Scientist: The target is ESX-1 secretion-associated protein, from bacteria.
Target sequence: MAEHITVNPAQLSALSRSYQQISTRIDGLSTIVAAAPGSAELTSALPGSRIVPAASTTCGKWSESLLAACTNIDVIAQAADALAVSALAHEHDQSAALEKLSWSR
Starting binder, and so the first working design: SDEEEDEEIKKKAAAVIKKNKAYIAALKKLGDSPELKKLVEALEEAVELLEELFDETDDSLKKLRKSSDNPKIRALIRTIKTATKNNIKNPAKV

Backbone model:
């Protein structure tokens, strides 16, 4: 029932906002992951361990992957927003054209 | 076919999620320190957001393909697929 969709400016804008919100949340987490387990903190908790270098490297790669994901998601959000704007402008032009056609006769 | 390609992307995305969950489970085995718990919690939230991203993408592609006779919608579909493949590829390189 509700699975039917007519793609319109409002739905494209909502899609863009959904991706933007996911991107913002992931960006926040990339900062937390990059910072939260400082080498000094992990060294204190796991002294003499080889875990600290491995964890530090892993956090860096996770943060890089999360930032790359944000970039890719932002491309989606921008494309959907641009299409929403274009579709809204087209909707207004069609209304104006129909109004002109009815008067020009 | 487009349905086969969409299912392949979904399958690869699920594999990325599974690999990241297994990595986090391995991290949990290293200890119970408060510092490690904070990292694990952040990574668990990140995986949940990646799951949400891939679920949103699956839903978006299904909805957009209903209007795929519009060339601008087809372009958006291609953009979403390219970005999703990049997201899958980047974690796989790690």
């Amino acid at each position: 029932m509700a699975e039917h969709i007519t793609v319109n400016p409002a739905q494209l804008s909502a899609l863009s906002r959904s991706y933007q919100q996911i991107s913002t949340r992931i960006d926040g987490l990339s900062t937390i992951v990059a910072a939260a387990p400082g080498s000094a903190e992990l060294t204190s908790a796991l002294p003499g361990s080889r875990i600290v270098p491995a964890a530090s490297t892993t956090c860096g790669k996770w943060s890089e992957s999360l930032l790359a994901a944000c970039t890719n998601i932002d491309v989606i959000a921008q494309a959907a927003d641009a299409l929403a704007v274009s579709a809204l402008a087209h909707e207004h032009d069609q209304s104006a054209a129909l109004e002109k056609l009815s008067w020009s006769r | 076919s487009d349905e086969e390609e969409d299912e392949e992307i979904k399958k690869k995305a699920a594999a990325v999620i599974k690999k990241n969950k297994a990595y986090i489970a391995a991290l949990k085995k290293l200890g119970d320190s408060p510092e490690l718990k904070k990292l694990v919690e952040a990574l668990e939230e990140a995986v949940e957001l990646l799951e949400e991203l891939f679920d949103e993408t699956d839903d978006s592609l299904k909805k957009l393909r209903k209007s795929s006779d519009n060339p601008k919608i087809r372009a958006l579909i291609r953009t979403i697929k390219t970005a999703t493949k990049n997201n899958i590829k980047n974690p796989a390189k790690v």
Structures and binding effects alike are computational inferences here, not observations. The first candidate is K72Q, at the start of the binder's third helix. Tell me whether it leaves the binder holding the target better or worse than the working design.

Colleague: Neither; predicted binding looks about equal, so the working design stays as it is. Lys72 lies against the target's Leu83 and hydrogen-bonds to its Ser86. Gln72 keeps the Leu83 contact but loses the hydrogen bond. That bond, at the edge of the interface, probably contributes little.

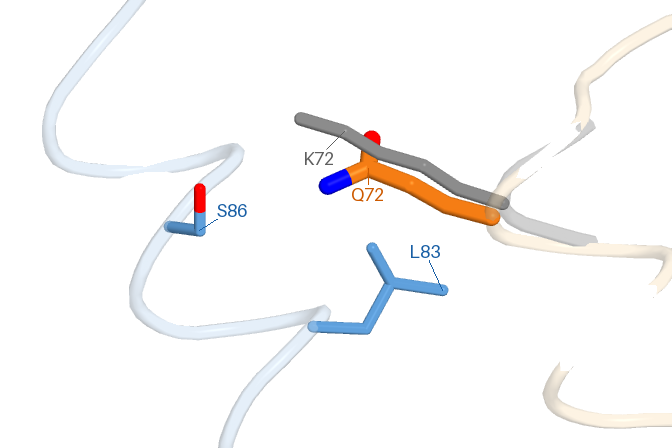
K72Q in close-up, with the old side chain in gray, the new one in orange and the target's Leu83 and Ser86 in blue. Each close-up shows one of several predicted models, with close polar atoms joined by dashes; the description keeps to bonds found in a majority of the models.

Scientist: Next is L49R, in the middle of the binder's second helix. True or false: it strengthens binding to the target.

Colleague: False; binding is predicted to get much weaker, and the swap is dropped. Leu49 sits against the target's Arg25, Ile26 and Leu29. Arg49 still reaches all three, but it brings a positive charge close to Arg25, which is also positive. Repulsion between the two is the likely reason, since the contacts themselves survive.

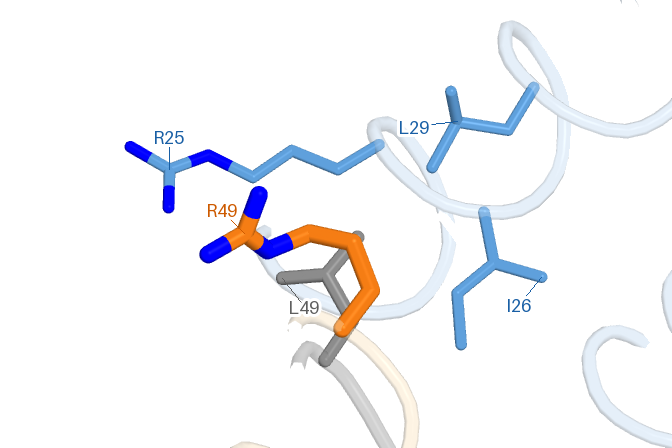
Close-up of L49R, with the target's Arg25, Ile26 and Leu29.

Scientist: The next candidate carries two swaps: K66L, near the end of the second helix, and L76R, in the third. What is the expected outcome?

Colleague: Probably much diminished binding, so neither swap is kept. Lys66 has only light contact with the target's Glu3, His4 and Ile5. Leu76 is more deeply involved, resting against Ala79, Ala80 and Leu83. With both swaps in place, the model no longer settles on a reliable arrangement of the two proteins, so there are no new contacts to read. A charged arginine facing alanines and a leucine is a plausible cause, but this pair can't separate it from K66L.

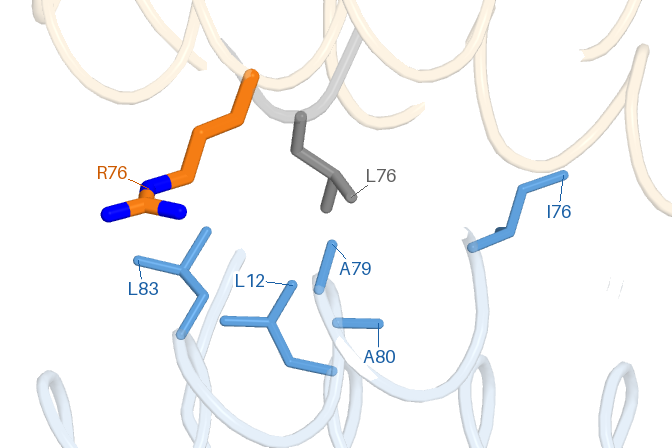
Close-up of L76R laid onto the earlier design's pose, with the target's Leu12, Ile76, Ala79, Ala80 and Leu83.

Scientist: Now N87R, towards the far end of the third helix. Does it leave the binder better or worse than the working design?

Colleague: Worse, by prediction, and the working design is unchanged. Asn87 touches the target's Ala69 and hydrogen-bonds to its Asn72. Arg87 keeps the alanine contact and loses the hydrogen bond. My inference is that a long, charged side chain is a poor match for this spot beside a small alanine.

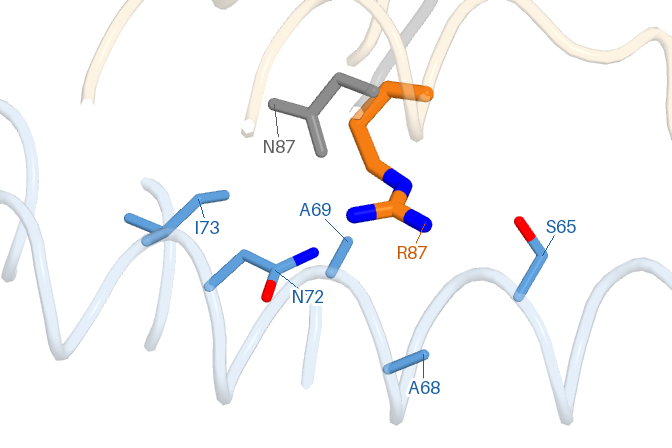
Close-up of N87R, with the target's Ser65, Ala68, Ala69, Asn72 and Ile73.

Scientist: True or false: L30Q, in the first helix, strengthens binding.

Colleague: False; predicted binding is essentially unchanged, and Leu30 stays. It rests against the target's Ile51, while Gln30 makes only faint contact there. Elsewhere, the backbone of the binder's Asn90 picks up a hydrogen bond to the target's Ser65. Giving up a greasy contact for a polar side chain might be expected to cost something, so this one was probably minor.

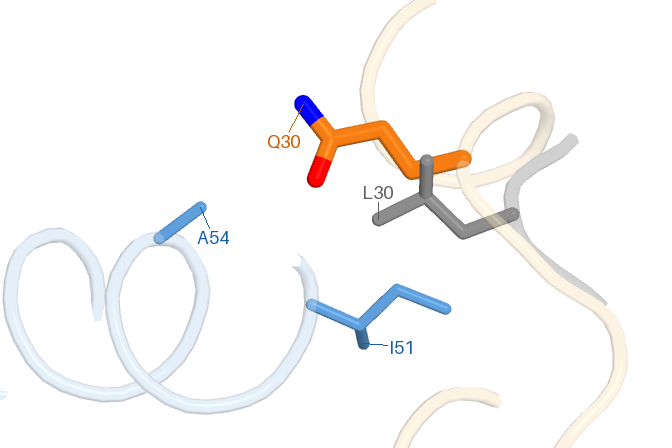
Close-up of L30Q, with the target's Ile51 and Ala54.

Scientist: Another pair: E35R at the start of the second helix, with T79F in the third. What is the expected binding outcome?

Colleague: Probably diminished binding, so both are set aside. On contacts alone, that is a surprise. Glu35 only grazes the target's Leu42 and Ala45, whereas Arg35 lies against Pro37 and forms a salt bridge with Glu41. Thr79 has slight contact with Val75, Ile76 and Ala79; Phe79 sits firmly against the first two. The contacts don't explain the loss, and the pair doesn't show which swap is responsible.

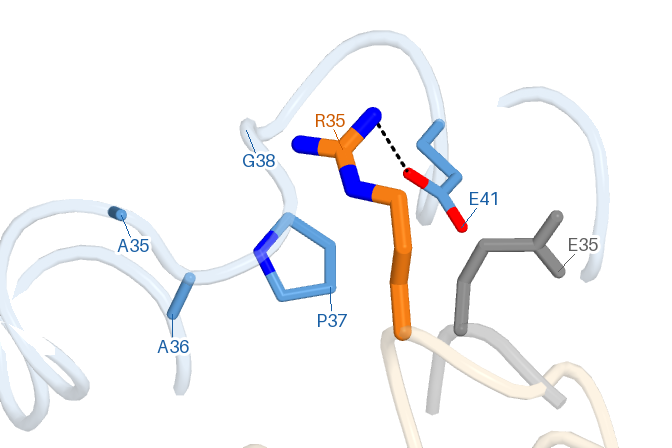
Close-up of E35R, with the old binder laid onto the new pose and the target's Ala35, Ala36, Pro37, Gly38 and Glu41.

Scientist: Back to position 76, with L76I on its own. Better or worse than the working design?

Colleague: Worse, according to the predictions, so leucine remains. Leu76 touches the target's Ala79, Ala80 and Leu83; Ile76 keeps Ala79 and Leu83 but loses Ala80. The binder's Lys72 also loses its hydrogen bond to Ser86, though K72Q lost that without a predicted penalty. Isoleucine is just as greasy as leucine, so its different shape is the likelier problem.

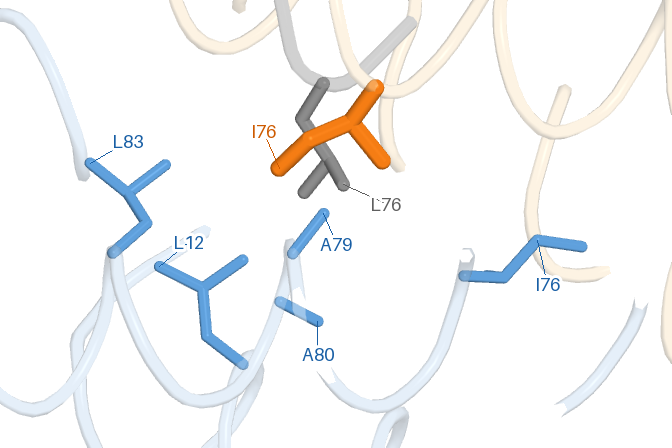
Close-up of L76I, with the target's Leu12, Ile76, Ala79, Ala80 and Leu83.

Scientist: L53I makes the same kind of substitution in the second helix. True or false: it strengthens binding.

Colleague: False; binding is predicted to get weaker, and Leu53 stays. It sits among the target's Tyr19, Ile22 and Ile73. Ile53 holds on to the two isoleucines but loses Tyr19, and the binder's neighboring Glu56 loses its contact with Ile22. Again, the change of shape probably matters more than any change in greasiness.

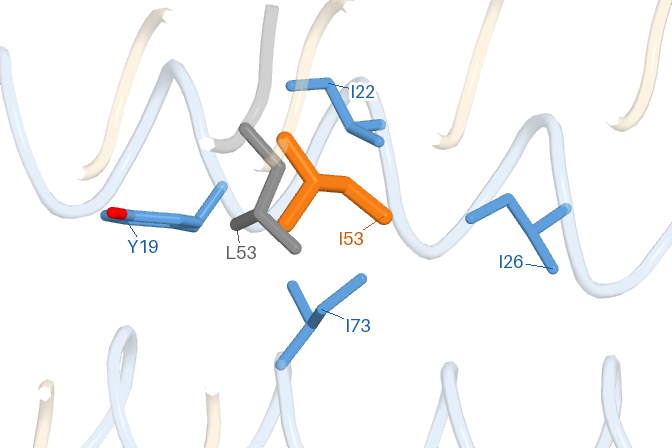
Close-up of L53I, with the target's Tyr19, Ile22, Ile26 and Ile73.

Scientist: The next candidate combines L43I, in the second helix, with L76F, in the third. What is the expected outcome?

Colleague: Probably diminished binding, and the working design holds. Ile43 keeps Leu43's contact with the target's Trp62. Phe76 keeps all three of Leu76's contacts, with Ala79, Ala80 and Leu83, and adds Leu12, Leu15 and Ile76. More contact comes with a worse prediction, and the listed contacts don't say why. Nor can the blame be divided between the two swaps.

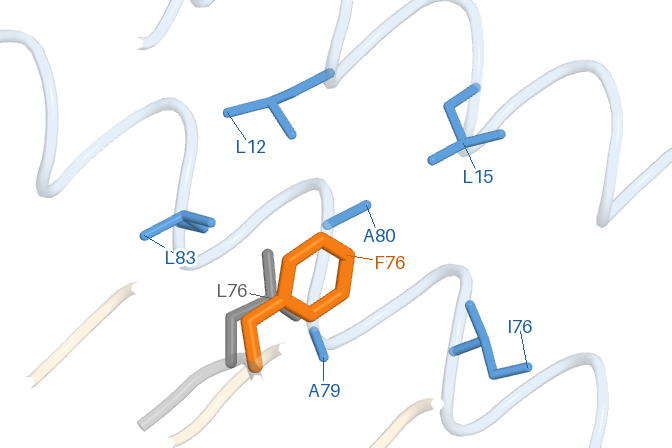
Close-up of L76F, with the target's Leu12, Leu15, Ile76, Ala79, Ala80 and Leu83.

Scientist: Now S60G and S67N together, both in the later part of the second helix. Does the pair make the binder better or worse?

Colleague: Worse, in the predictions, so both serines remain. Ser60 touches the target's Leu15, and Gly60, having no side chain, makes no lasting contact. Asn67 does the opposite: Ser67 only brushes Val7, while the asparagine rests against Ile5 and Val7. Other contacts go too, as the binder's Val47 lets go of Trp62 and Glu56 loses both Tyr19 and Ile22. The losses may outweigh the gain, but the two swaps aren't separated.

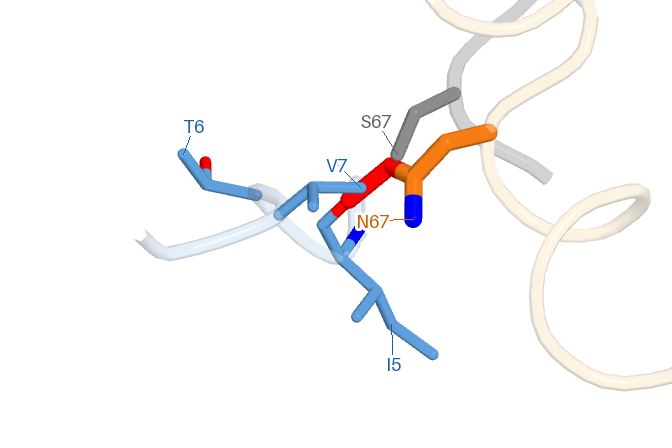
Close-up of S67N, with the target's Ile5, Thr6 and Val7.

Scientist: K66Q, by itself this time. True or false: it strengthens binding.

Colleague: False; predicted binding is essentially unchanged, and Lys66 stays. The lysine lightly touches the target's Glu3, His4 and Ile5, and Gln66 still grazes His4 and Ile5. With so little contact at the start, losing the positive charge probably has little to disturb.

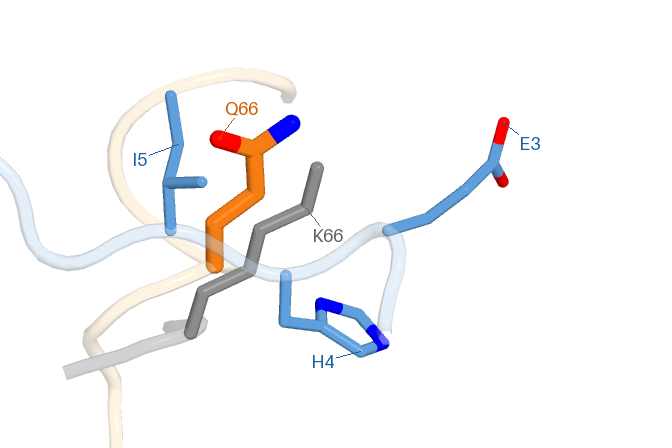
Close-up of K66Q, with the target's Glu3, His4 and Ile5.

Scientist: E56L, in the second helix. What is the expected binding outcome?

Colleague: Probably improved binding, so E56L is carried forward and the working design now has Leu56. Glu56 already lies against the target's Tyr19 and Ile22. Leu56 keeps both and adds Ser18. The likely reason is that a greasy side chain suits Tyr19 and Ile22 better than a charged one does.

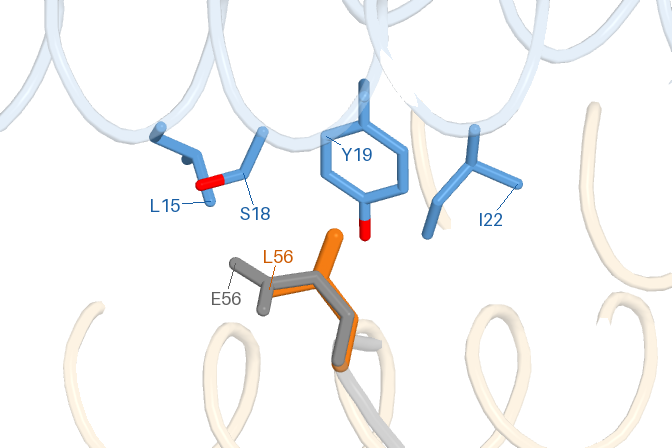
Close-up of E56L, with the target's Leu15, Ser18, Tyr19 and Ile22.

Scientist: On that new working design, take Y23L in the first helix with L49I in the second. Better or worse?

Colleague: Worse, by prediction, so neither is adopted. Tyr23 touches the target's Thr58 and hydrogen-bonds to it. Leu23 loses the hydrogen bond, keeps the Thr58 contact and gains Trp62. Ile49 keeps all of Leu49's contacts, with Arg25, Ile26 and Leu29. The lost hydrogen bond is one possible cause, but the pair leaves L49I under suspicion as well.

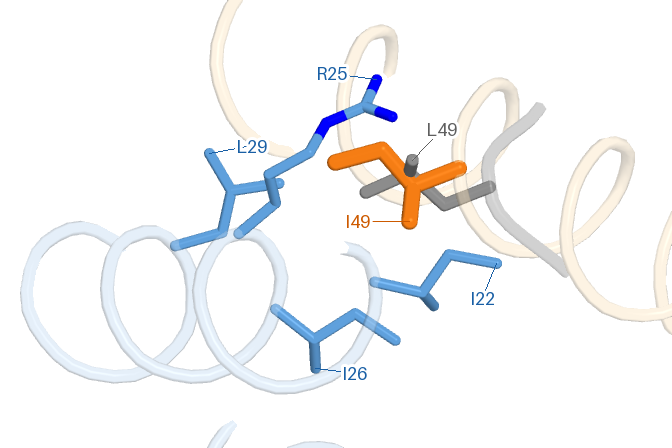
Close-up of L49I, with the target's Ile22, Arg25, Ile26 and Leu29.

Scientist: A42K and L43V, neighbors in the second helix. True or false: together they strengthen binding.

Colleague: False; binding is predicted to get weaker, and the original residues stay. Ala42 lightly touches the target's Leu29, Ile32 and Val33, while Lys42 rests more firmly on Ile32 alone. Val43 keeps Leu43's contact with Trp62, and the binder's Asn20 gains a hydrogen bond to that same tryptophan. Placing a charge beside greasy residues may be the cost, though the smaller valine could share the blame.

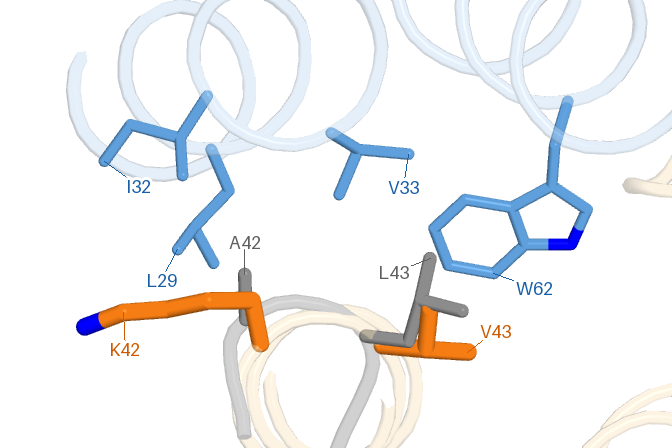
Close-up of A42K and L43V, with the target's Leu29, Ile32, Val33 and Trp62.

Scientist: L36I, near the start of the second helix. What is the expected outcome?

Colleague: Probably unchanged binding, so Leu36 is retained. It has only slight contact with the target's Leu42, and Ile36 has equally slight contact with Leu46. One greasy side chain replaces another where little is touched, which fits the flat prediction.

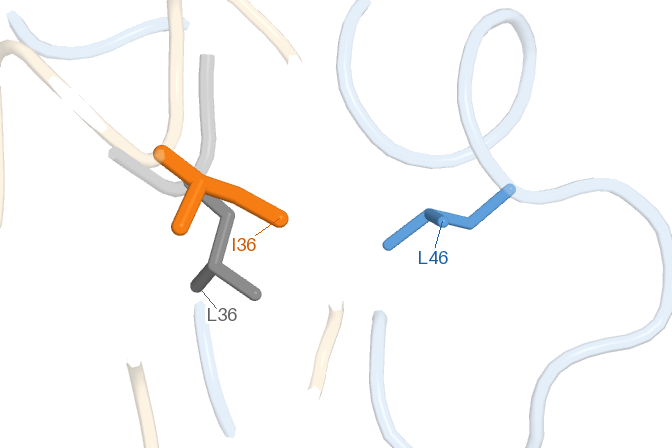
Close-up of L36I, with the target's Leu46.

Scientist: The next candidate has K72S and N87I, at opposite ends of the third helix. Better or worse than the working design?

Colleague: Better, by prediction, and both swaps are carried forward. Ser72 keeps Lys72's contact with the target's Leu83 but not the hydrogen bond to Ser86. Ile87 keeps Asn87's contacts with Ala69 and Asn72, again without the hydrogen bond. A greasy, mid-sized side chain may suit the spot beside Ala69, but the gain belongs to the pair, since neither swap is tried alone.

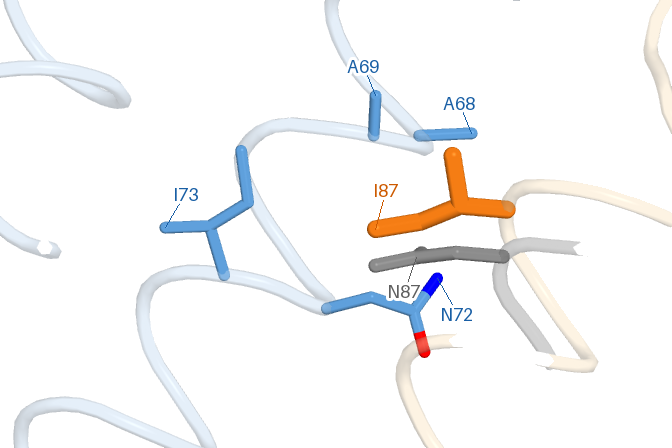
Close-up of N87I, with the target's Ala68, Ala69, Asn72 and Ile73.

Scientist: With Leu56, Ser72 and Ile87 now in the working design, consider A83N in the third helix. True or false: it strengthens binding.

Colleague: False; predicted binding is essentially unchanged, and Ala83 stays. The alanine touches the target's Asn72 and Ile76. Asn83 keeps both and adds Val75. A polar side chain may gain little from one more greasy neighbor, which would fit the lack of change.

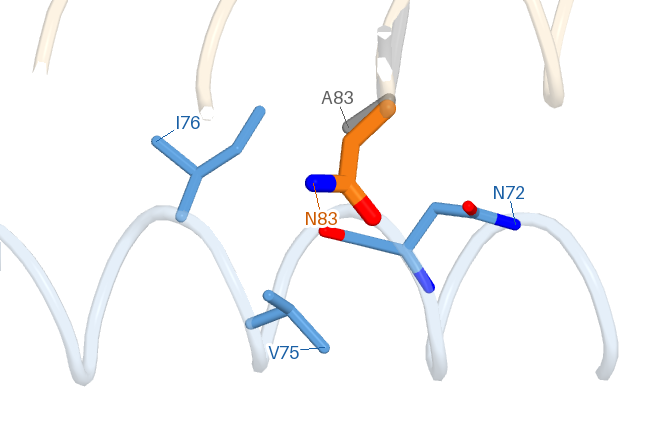
Close-up of A83N, with the target's Asn72, Val75 and Ile76.

Scientist: And I87F, at the position that has just changed. What is the expected binding outcome?

Colleague: Probably much diminished binding, so Ile87 stays. Phe87 keeps the contact with the target's Ala69 but loses Asn72. The binder's Asn86 also loses its contact and hydrogen bond with Asn72. Phenylalanine is greasy too, so its bulk is the likelier problem.

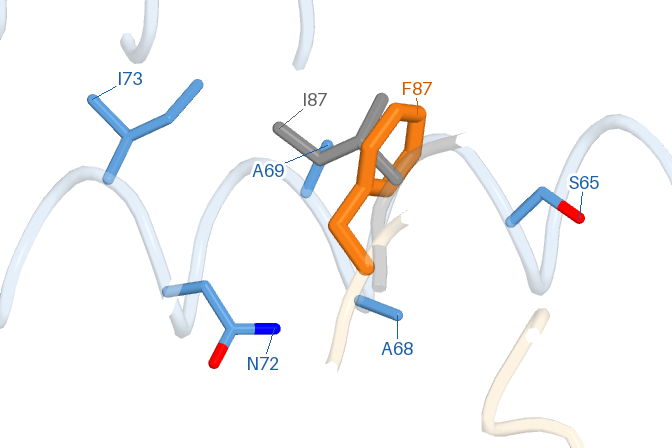
Close-up of I87F, with the target's Ser65, Ala68, Ala69, Asn72 and Ile73.

Scientist: Where does that leave the working design?

Colleague: It is the overall best: the starting binder plus E56L, K72S and N87I. Its binding is predicted to be far better than the starting design's.
Final sequence: SDEEEDEEIKKKAAAVIKKNKAYIAALKKLGDSPELKKLVEALEEAVELLEELFDLTDDSLKKLRKSSDNPSIRALIRTIKTATKNIIKNPAKV

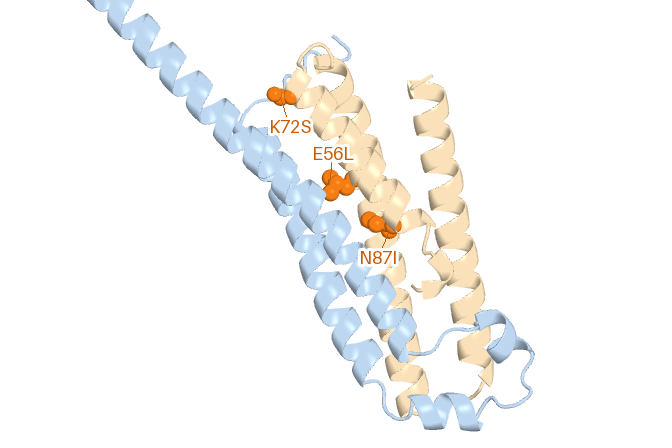
The whole final complex, with the target in pale blue, the binder in pale orange and the side chains that differ from the start as orange spheres.

Scientist: So what does this target want from a binder?

Colleague: The predictions favor a greasy stripe along the second helix. Leu49, Leu53 and Leu56 cover the target's Tyr19, Ile22, Ile26 and the flank of Arg25. Leucine is favored over isoleucine at 53 and over glutamate at 56. At 49, arginine looks very poor beside Arg25; isoleucine is tried only alongside Y23L, so its own effect is open. Leu43 meets Trp62, but its replacements also come only in pairs.

On the third helix, the predictions favor Leu76 against Ala79, Ala80 and Leu83. Every candidate that changes it does worse, although only L76I tests it alone. At 87, beside Ala69 and Asn72, they favor a mid-sized greasy residue: arginine and phenylalanine both do worse, and isoleucine's gain is shared with K72S.

Scientist: And where is there freedom?

Colleague: At 30, 36, 66 and 83, the single swaps tried change little in the predictions, as does K72Q. What they advise against is a positive charge near Arg25, bulk at 87, and trusting contact counts alone: E35R with T79F, and L43I with L76F, both add contacts and still look worse.